# Designing a minibinder for a Tepidibacillus STAS/SEC14 domain protein

The target is a STAS/SEC14 domain-containing protein from Tepidibacillus.

Target sequence: MEHPIIAYPSENRIEWSYRREDSVMLLLELIEKNLLLLQGKPFVFLVDIRLIRYILPDDKKIIFQLIHQIKSHGLVGLAYLVDFRNYIRMQTLISLNQLPFKEVVFKREDEARKYLNDLITDSLKKCIL

Starting binder sequence: DFKITREEAEEIIAEAQALAAGSGNEEIKQALDSMSEVLKTAPDENISEEFKEFMKEFDSIVN

Predicted starting complex, target first:
């Protein structure tokens, strides 16, 4: 995959495959483009960190920078995909955060996507009532 | 099949302990400290199963 950030507008989801070699400037450009594809609708975000064996302070800084960039644009929920070595570490990190939306950690891609799909579907139901 | 060495498990727990040390979340700290003690005393052949069970327990604490 050569595009680290991809939007799935029909599913109200953006996915980010995190890699250390990606330029922060490029990532900021891509996130803005993908937000336009969502047309201001509520959405969910998947951050795939499975290629990172050990999350370093700089990784955390970059990941949270992008999250803060998008959180005011209709973000409803967030899931992280991690290698098992990062599961405990990532759970500890997010449990210490006080963000206005829920963050959940998964080891399996299908579980993460199911969670996010259920979350956005439930959010849209409340708007329709 | 899940496999982890004692050294890998201890490293993961120690890193999480360092992250939690600056927090007020006592339940997370106690869970990590308890697992650190388990890793010191458990036989090598039990490490993978102990860590697998801990991941389930920890998920329950944070979710």
């Amino acid at each position: 995959m050569e595009h680290p950030i991809i939007a799935y507008p029909s599913e109200n989801r953006i996915e980010w495959s995190y890699r250390r070699e990606d330029s922060v400037m490029l990532l900021l450009e891509l996130i803005e483009k993908n937000l336009l594809l969502l047309q201001g609708k509520p959405f969910v975000f998947l951050v795939d960190i499975r290629l990172i064996r050990y999350i370093l302070p700089d990784d955390k800084k970059i990941i949270f920078q992008l999250i803060h960039q998008i959180k005011s644009h209709g973000l409803v929920g967030l899931a992280y995909l991690v290698d098992f070595r990062n599961y405990i570490r990532m759970q500890t990190l997010i449990s210490l955060n006080q963000l206005p939306f829920k963050e959940v950690v998964f080891k399996r891609e299908d579980e993460a996507r199911k969670y996010l799909n259920d979350l956005i579907t439930d959010s849209l139901k409340k708007c329709i009532l | 099949d899940f496999k982890i060495t004692r050294e890998e498990a201890e490293e993961i727990i120690a890193e999480a302990q360092a992250l939690a040390a600056g927090s007020g979340n006592e339940e997370i700290k106690q869970a990590l400290d308890s697992m650190s003690e388990v890793l010191k005393t458990a036989p090598d052949e039990n490490i993978s199963e102990e860590f697998k069970e801990f991941m389930k327990e920890f998920d329950s604490i944070v979710n």

Nothing here was measured: every structure and every outcome is a computational prediction.

## Variant 1

Q: Starting from this baseline, what happens when the binder takes Phe58→Met in helix 3 and Asn63→Gln at its C-terminus?

A: The pair is computed to be roughly neutral and is not kept. In the baseline, Phe58 rests against target Ile88 and Gln91, while Asn63 only grazes Gln91. The variant cannot be placed on the target with confidence, so its contacts offer no explanation.

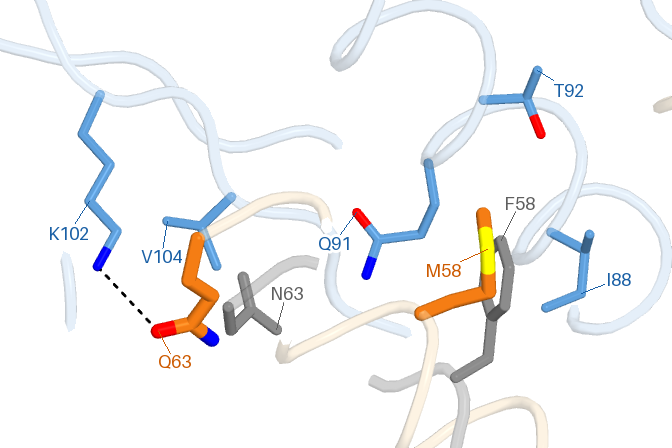
Phe58→Met and Asn63→Gln near target Ile88, Gln91 and Lys102, with old side chains in gray, new ones in orange and target residues in blue. Throughout, dashed lines are the polar contacts of just the one model drawn; a bond that most other predictions lack is treated as absent in the text.

## Variant 2

Q: What does Phe2→Glu do in the binder's N-terminal loop?

A: The modelled interface improves greatly, and this becomes the baseline. Like the phenylalanine, Glu2 lies against target Phe84, but it also forms a salt bridge with target Lys107. Engaging both residues probably anchors the loop. Elsewhere, the backbone of binder Lys3 gains a hydrogen bond to target Arg85, and binder Phe51 and Met55 meet Phe84, although contacts with target Ser95 and Leu96 lapse.

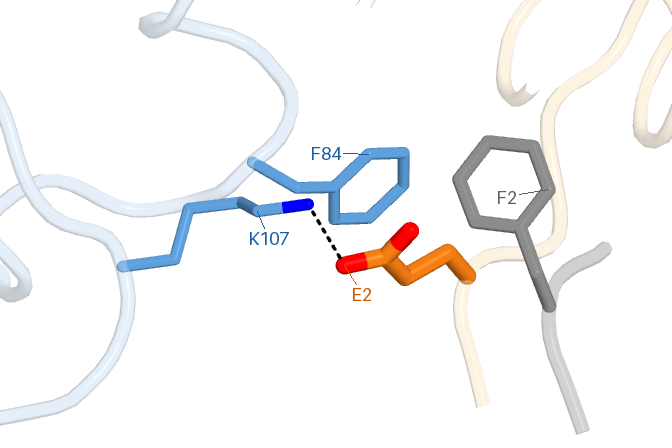
Phe2→Glu beside target Phe84 and Lys107.

## Variant 3

Q: How does Leu19→Thr in binder helix 1 fare?

A: It is computed to be unfavorable, so leucine stays. Leu19 contacts target Leu93. Thr19 keeps that contact and adds target Thr92, while binder Ser23 regains target Leu96. The added contacts do not account for the decline, but a short, polar side chain may cover the hydrophobic Leu93 less well.

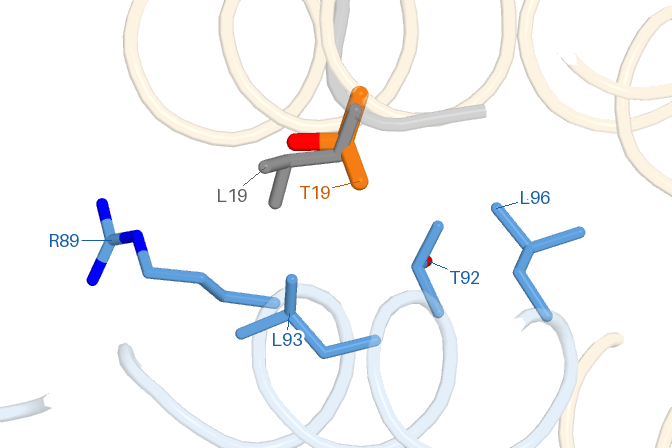
Leu19→Thr with target Arg89, Thr92, Leu93 and Leu96.

## Variant 4

Q: What is the effect of Glu2→Asp in the binder's N-terminal loop?

A: The modelled interface deteriorates sharply, and Glu2 is retained. Asp2 still touches target Phe84, but the salt bridge to target Lys107 is gone, as is the contact between binder Met55 and Phe84. Aspartate has the same charge as glutamate and one methylene less, which suggests that charge is of little use here without reach.

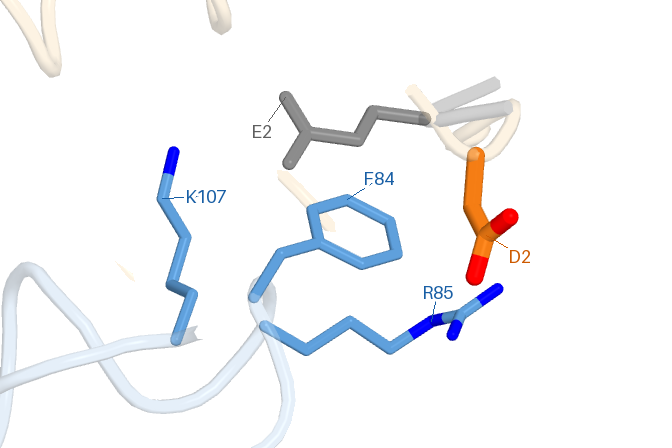
Glu2→Asp near target Phe84, Arg85 and Lys107.

## Variant 5

Q: What follows from Ile12→Met in binder helix 1?

A: This change is computed to be strongly unfavorable and is dropped. Both side chains lie against target Arg85, so the differences appear elsewhere. The binder loses the Glu2 salt bridge to target Lys107, the Lys3 backbone hydrogen bond to Arg85, and the Phe51 contact with target Phe84. The longer, flexible methionine may shift how the binder sits, loosening its N-terminal loop.

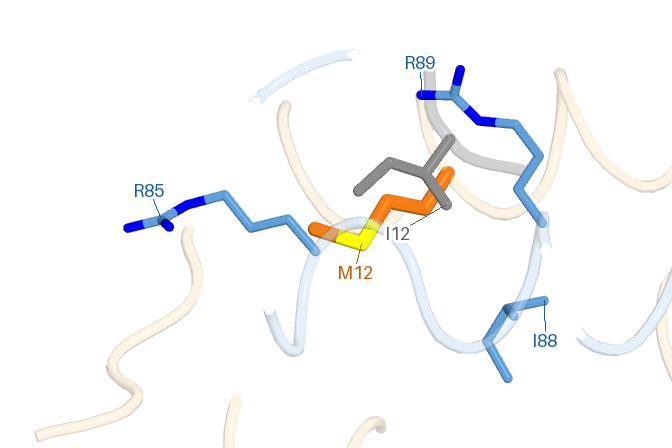
Ile12→Met with target Arg85, Ile88 and Arg89.

## Variant 6

Q: How does the binder respond to Phe58→Gln in helix 3 together with Asn63→His at its end?

A: The modelled interface deteriorates severely, and neither change is kept. Gln58 holds on to target Ile88 but loses Gln91. His63 contacts target Val104, whereas the asparagine only brushed Gln91 and Lys102. Hydrogen bonds from binder Asp59 to Gln91 and from the Lys3 backbone to target Arg85 also disappear. A polar amide beside Ile88 is a plausible cause, but the two changes cannot be separated.

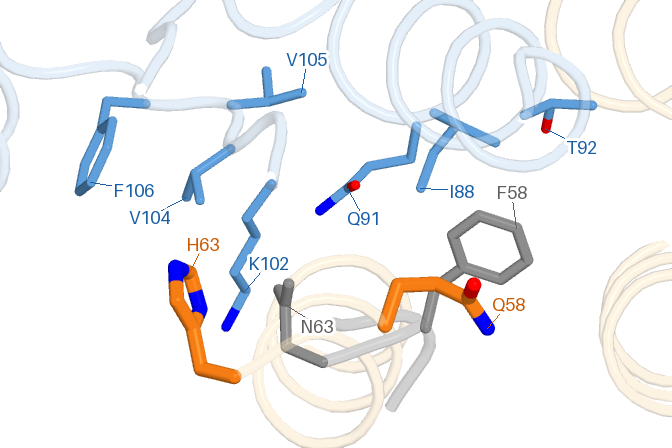
Phe58→Gln and Asn63→His among target residues including Ile88, Gln91, Lys102 and Val104.

## Variant 7

Q: What does Phe58→Ile do on its own in binder helix 3?

A: It is computed to be favorable and joins the baseline. Ile58 meets the same target residues as the phenylalanine, Ile88 and Gln91. Around it, binder Ile13 now reaches Ile88, Leu19 reaches target Arg89, and Glu2 adds side-chain packing with target Lys107, though the Lys3 backbone hydrogen bond is lost. A compact, branched hydrophobe may let helix 1 settle closer to the target.

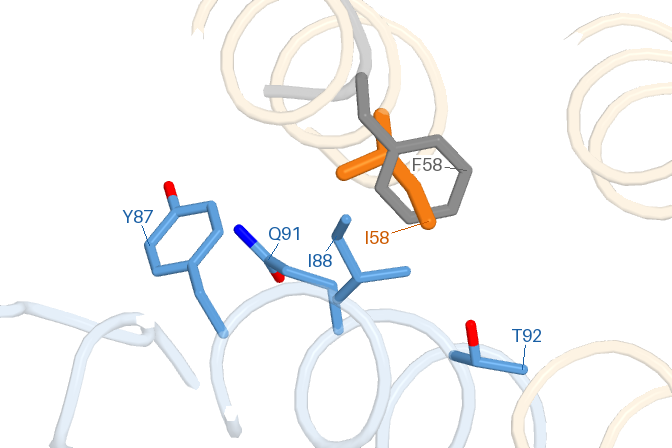
Phe58→Ile beside target Tyr87, Ile88, Gln91 and Thr92.

## Variant 8

Q: What happens with Ala16→Ile in binder helix 1?

A: The modelled interface deteriorates markedly, so alanine remains. Ala16 only skims target Ile88 and Thr92, while Ile16 presses against both. Its binder neighbors lose out: Ile12 leaves target Arg89 and Ile13 leaves Ile88. Glu2 also packs less against target Lys107. Despite some gains elsewhere, the extra bulk seems to prop helix 1 out of position.

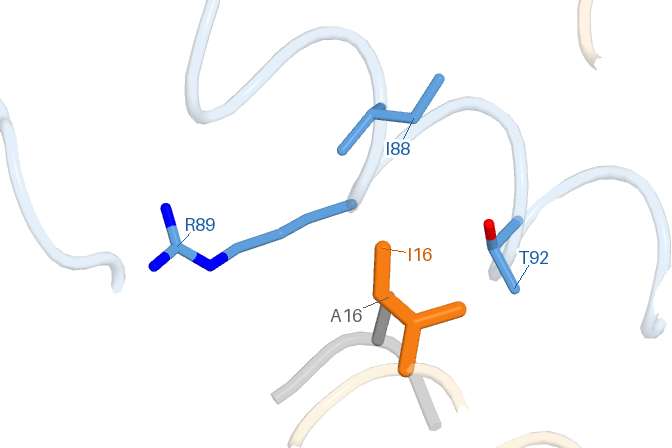
Ala16→Ile facing target Ile88, Arg89 and Thr92.

## Variant 9

Q: How does Met55→Ile in binder helix 3 turn out?

A: The change is computed to be highly unfavorable, and Met55 stays. Either side chain contacts target Phe84, Tyr87 and Ile88. With isoleucine, however, the packing gained in variant 7 is lost: binder Glu2 against target Lys107, Ile13 against Ile88, and Leu19 against target Arg89. Unbranched methionine probably molds to this hydrophobic patch in a way that the stiffer isoleucine cannot.

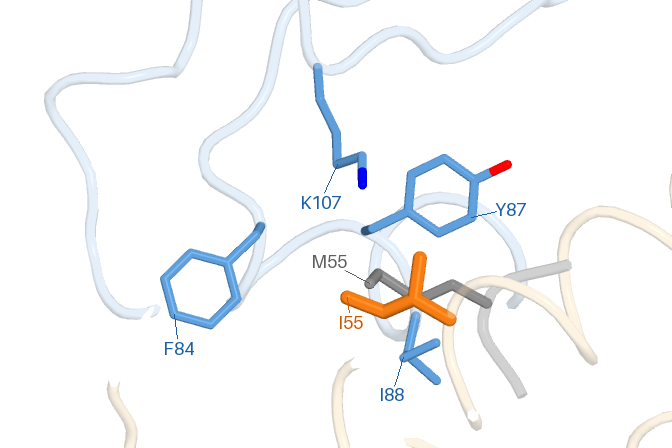
Binder Met55→Ile against target Phe84, Tyr87 and Ile88.

## Variant 10

Q: What do Glu15→Asp and Leu19→Met, a turn apart in binder helix 1, do together?

A: The modelled interface improves, and both enter the baseline. Asp15 preserves the salt bridge that glutamate made with target Arg89 and also nestles against that residue. Met19 touches Arg89 and target Leu93, as leucine did. Binder Ala16 now meets target Thr92, while binder Ile28 loses it. A shorter acid and a flexible hydrophobe may fit more snugly around Arg89, but neither change can be credited alone.

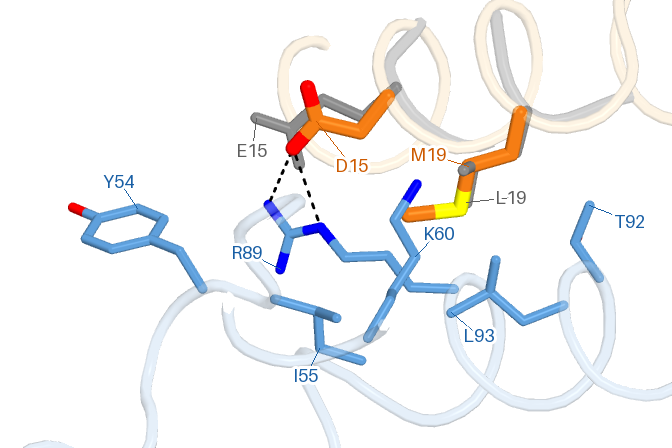
Glu15→Asp and Leu19→Met near target Tyr54, Arg89, Thr92 and Leu93.

## Variant 11

Q: What comes of Lys3→Met in the binder's N-terminal loop?

A: The modelled interface is essentially unchanged, and the baseline keeps lysine. Both residues make only glancing contact with target Phe84 and Arg85. Binder Asp59 stops packing against target Tyr87, at no evident cost. The side chain at position 3 appears to contribute little.

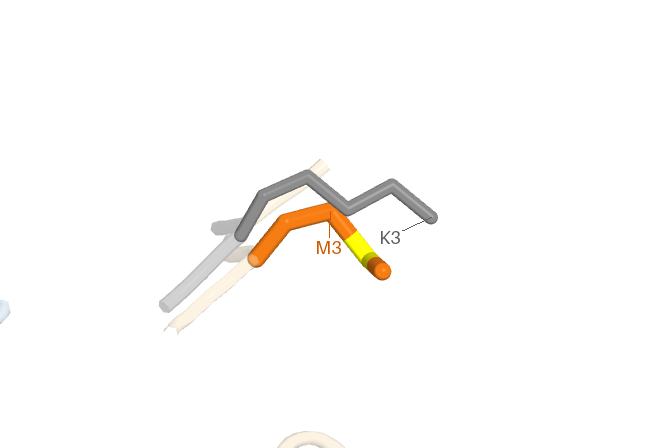
Lys3→Met, with no target residue close enough to be drawn.

## Variant 12

Q: What does Asn63→Gln do by itself at the binder's C-terminus?

A: It is computed to be about neutral and is not carried forward. Asn63 hovers near target Gln91, Lys102 and Glu103, and the longer Gln63 forms a hydrogen bond with Lys102. Such a bond at a chain end may gain little, since water can satisfy both partners.

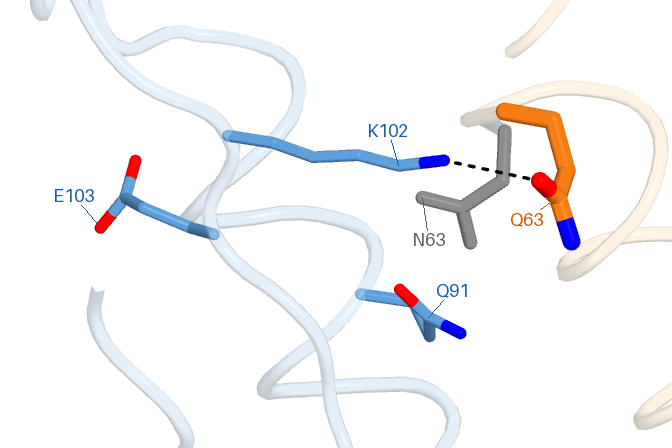
Asn63→Gln near target Gln91, Lys102 and Glu103.

## Variant 13

Q: How do the binder loop changes Glu2→Val and Ser23→Ile fare as a pair?

A: They are computed to be very unfavorable, and both are discarded. Val2 keeps target Phe84 but loses all contact with Lys107. Ile23, like the serine, scarcely reaches target Leu96. Binder Ile13, Asp59 and Val62 also lose interactions, with target Ile88, Gln91 and Ile94 respectively. The similarity to Asp2 points to the short residue at position 2, though Ile23 may share the blame.

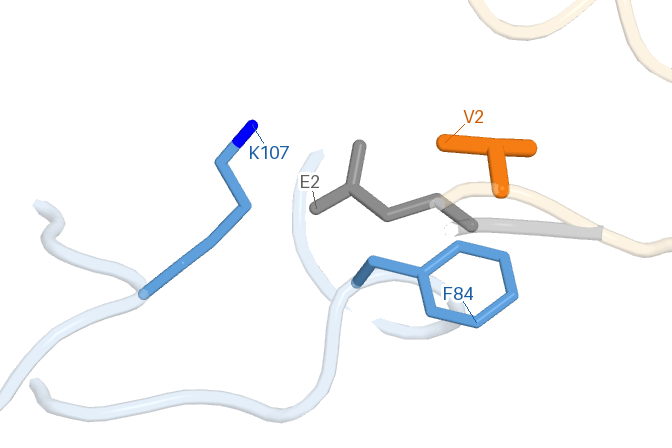
Glu2→Val beside target Phe84 and Lys107.

## Variant 14

Q: What is the result of Ala16→Gly in binder helix 1?

A: The modelled interface deteriorates, so Ala16 is kept. Its methyl group rests on target Thr92, which glycine hardly reaches. Binder Ile12 gains target Ile88, but Glu2 packs less against target Lys107. Glycine also tends to destabilize helices. Together with variant 8, this suggests that the site suits a methyl group and little more.

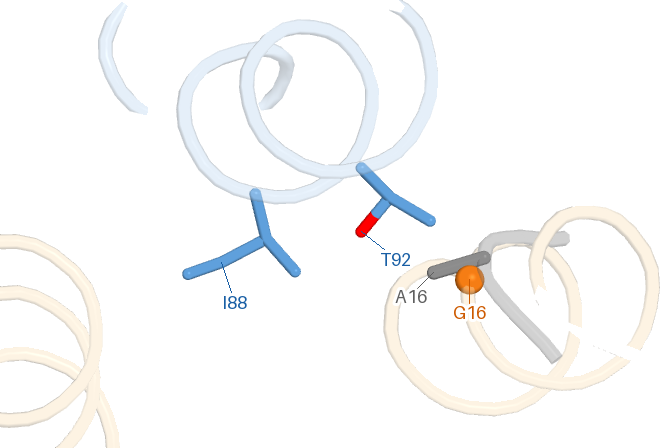
Ala16→Gly opposite target Ile88 and Thr92.

## Variant 15

Q: What happens with Glu2→Tyr in the binder's N-terminal loop?

A: The modelled interface holds about level, and glutamate stays. Tyr2 cannot form the salt bridge, yet it lies against both target Phe84 and Lys107, and binder Asn63 gains a contact with target Lys102. A negative charge therefore seems dispensable. Glutamate and tyrosine both engage Lys107, whereas phenylalanine, aspartate and valine do not.

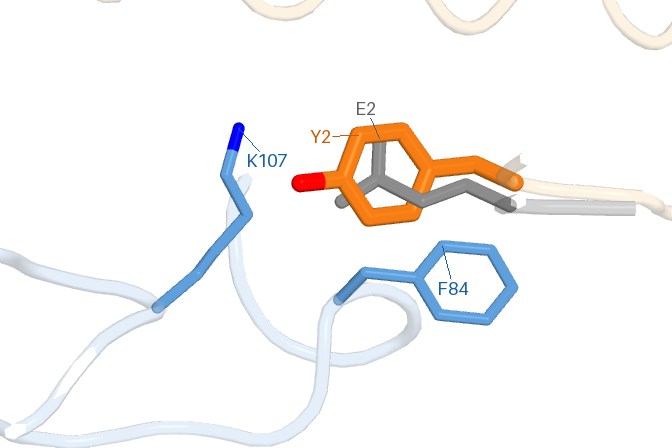
Glu2→Tyr with target Phe84 and Lys107.

## Variant 16

Q: What does Asp59→Trp do in binder helix 3?

A: It is computed to make little difference and is not adopted. Asp59 hydrogen-bonds to target Tyr87 and Gln91 and rests against the tyrosine. Trp59 makes only faint contact with either. The contacts do not explain why this loss is tolerated, though the hydrogen bonds may simply be worth little.

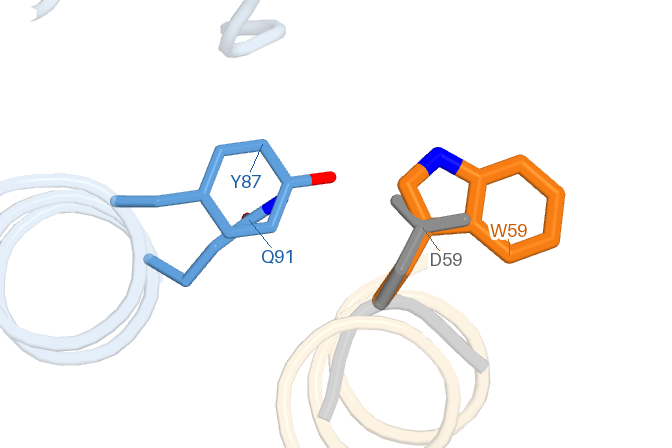
Asp59→Trp near target Tyr87 and Gln91.

## The final design

The best design is that of variant 10, which carries Phe2→Glu, Phe58→Ile, Glu15→Asp and Leu19→Met. Its modelled interface is much improved over the start and is predicted with confidence.

Final binder sequence: DEKITREEAEEIIADAQAMAAGSGNEEIKQALDSMSEVLKTAPDENISEEFKEFMKEIDSIVN

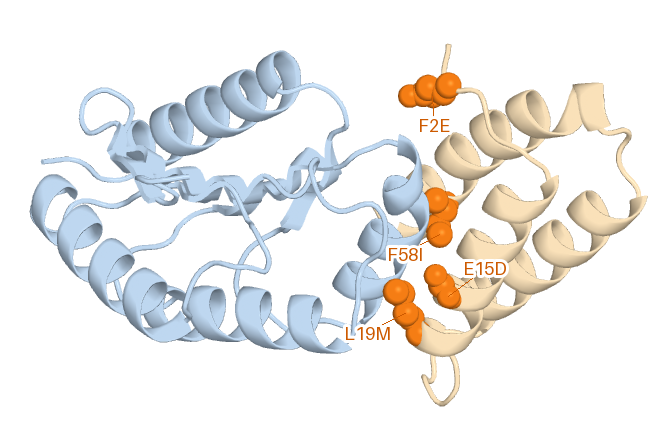
The final complex, with the target in pale blue, the binder in pale orange and the side chains that differ from the start as orange spheres.

## What this target wants

The predictions favor a binder that covers the target's helical surface from Phe84 to Ser95. Binder Phe51, Phe54, Met55, Ile58 and Ile13 surround target Ile88, with Phe51 extending to Phe84 and Met55 to Tyr87. Flexible methionine is preferred to isoleucine at position 55, and compact isoleucine to phenylalanine at 58.

At binder position 2, they favor a long, polar-tipped side chain that engages both target Phe84 and Lys107, either glutamate or tyrosine. Along helix 1, Glu8 and Asp15 pair with target Arg85 and Arg89, and Ile12 lies against both arginines. Alanine suits position 16, opposite target Thr92. Position 19 appears to need a sizeable hydrophobe beside target Leu93, with methionine favored in combination with Asp15.

The predictions weigh against short side chains at binder position 2, methionine at 12, bulk or glycine at 16, threonine at 19 and isoleucine at 55. Glutamine at 58 is also suspect, though it appears only in a pair. Positions 3, 59 and 63 are largely indifferent to the single changes tried, so the modelled fit of the central side chains and the contact with target Lys107 deserve attention first.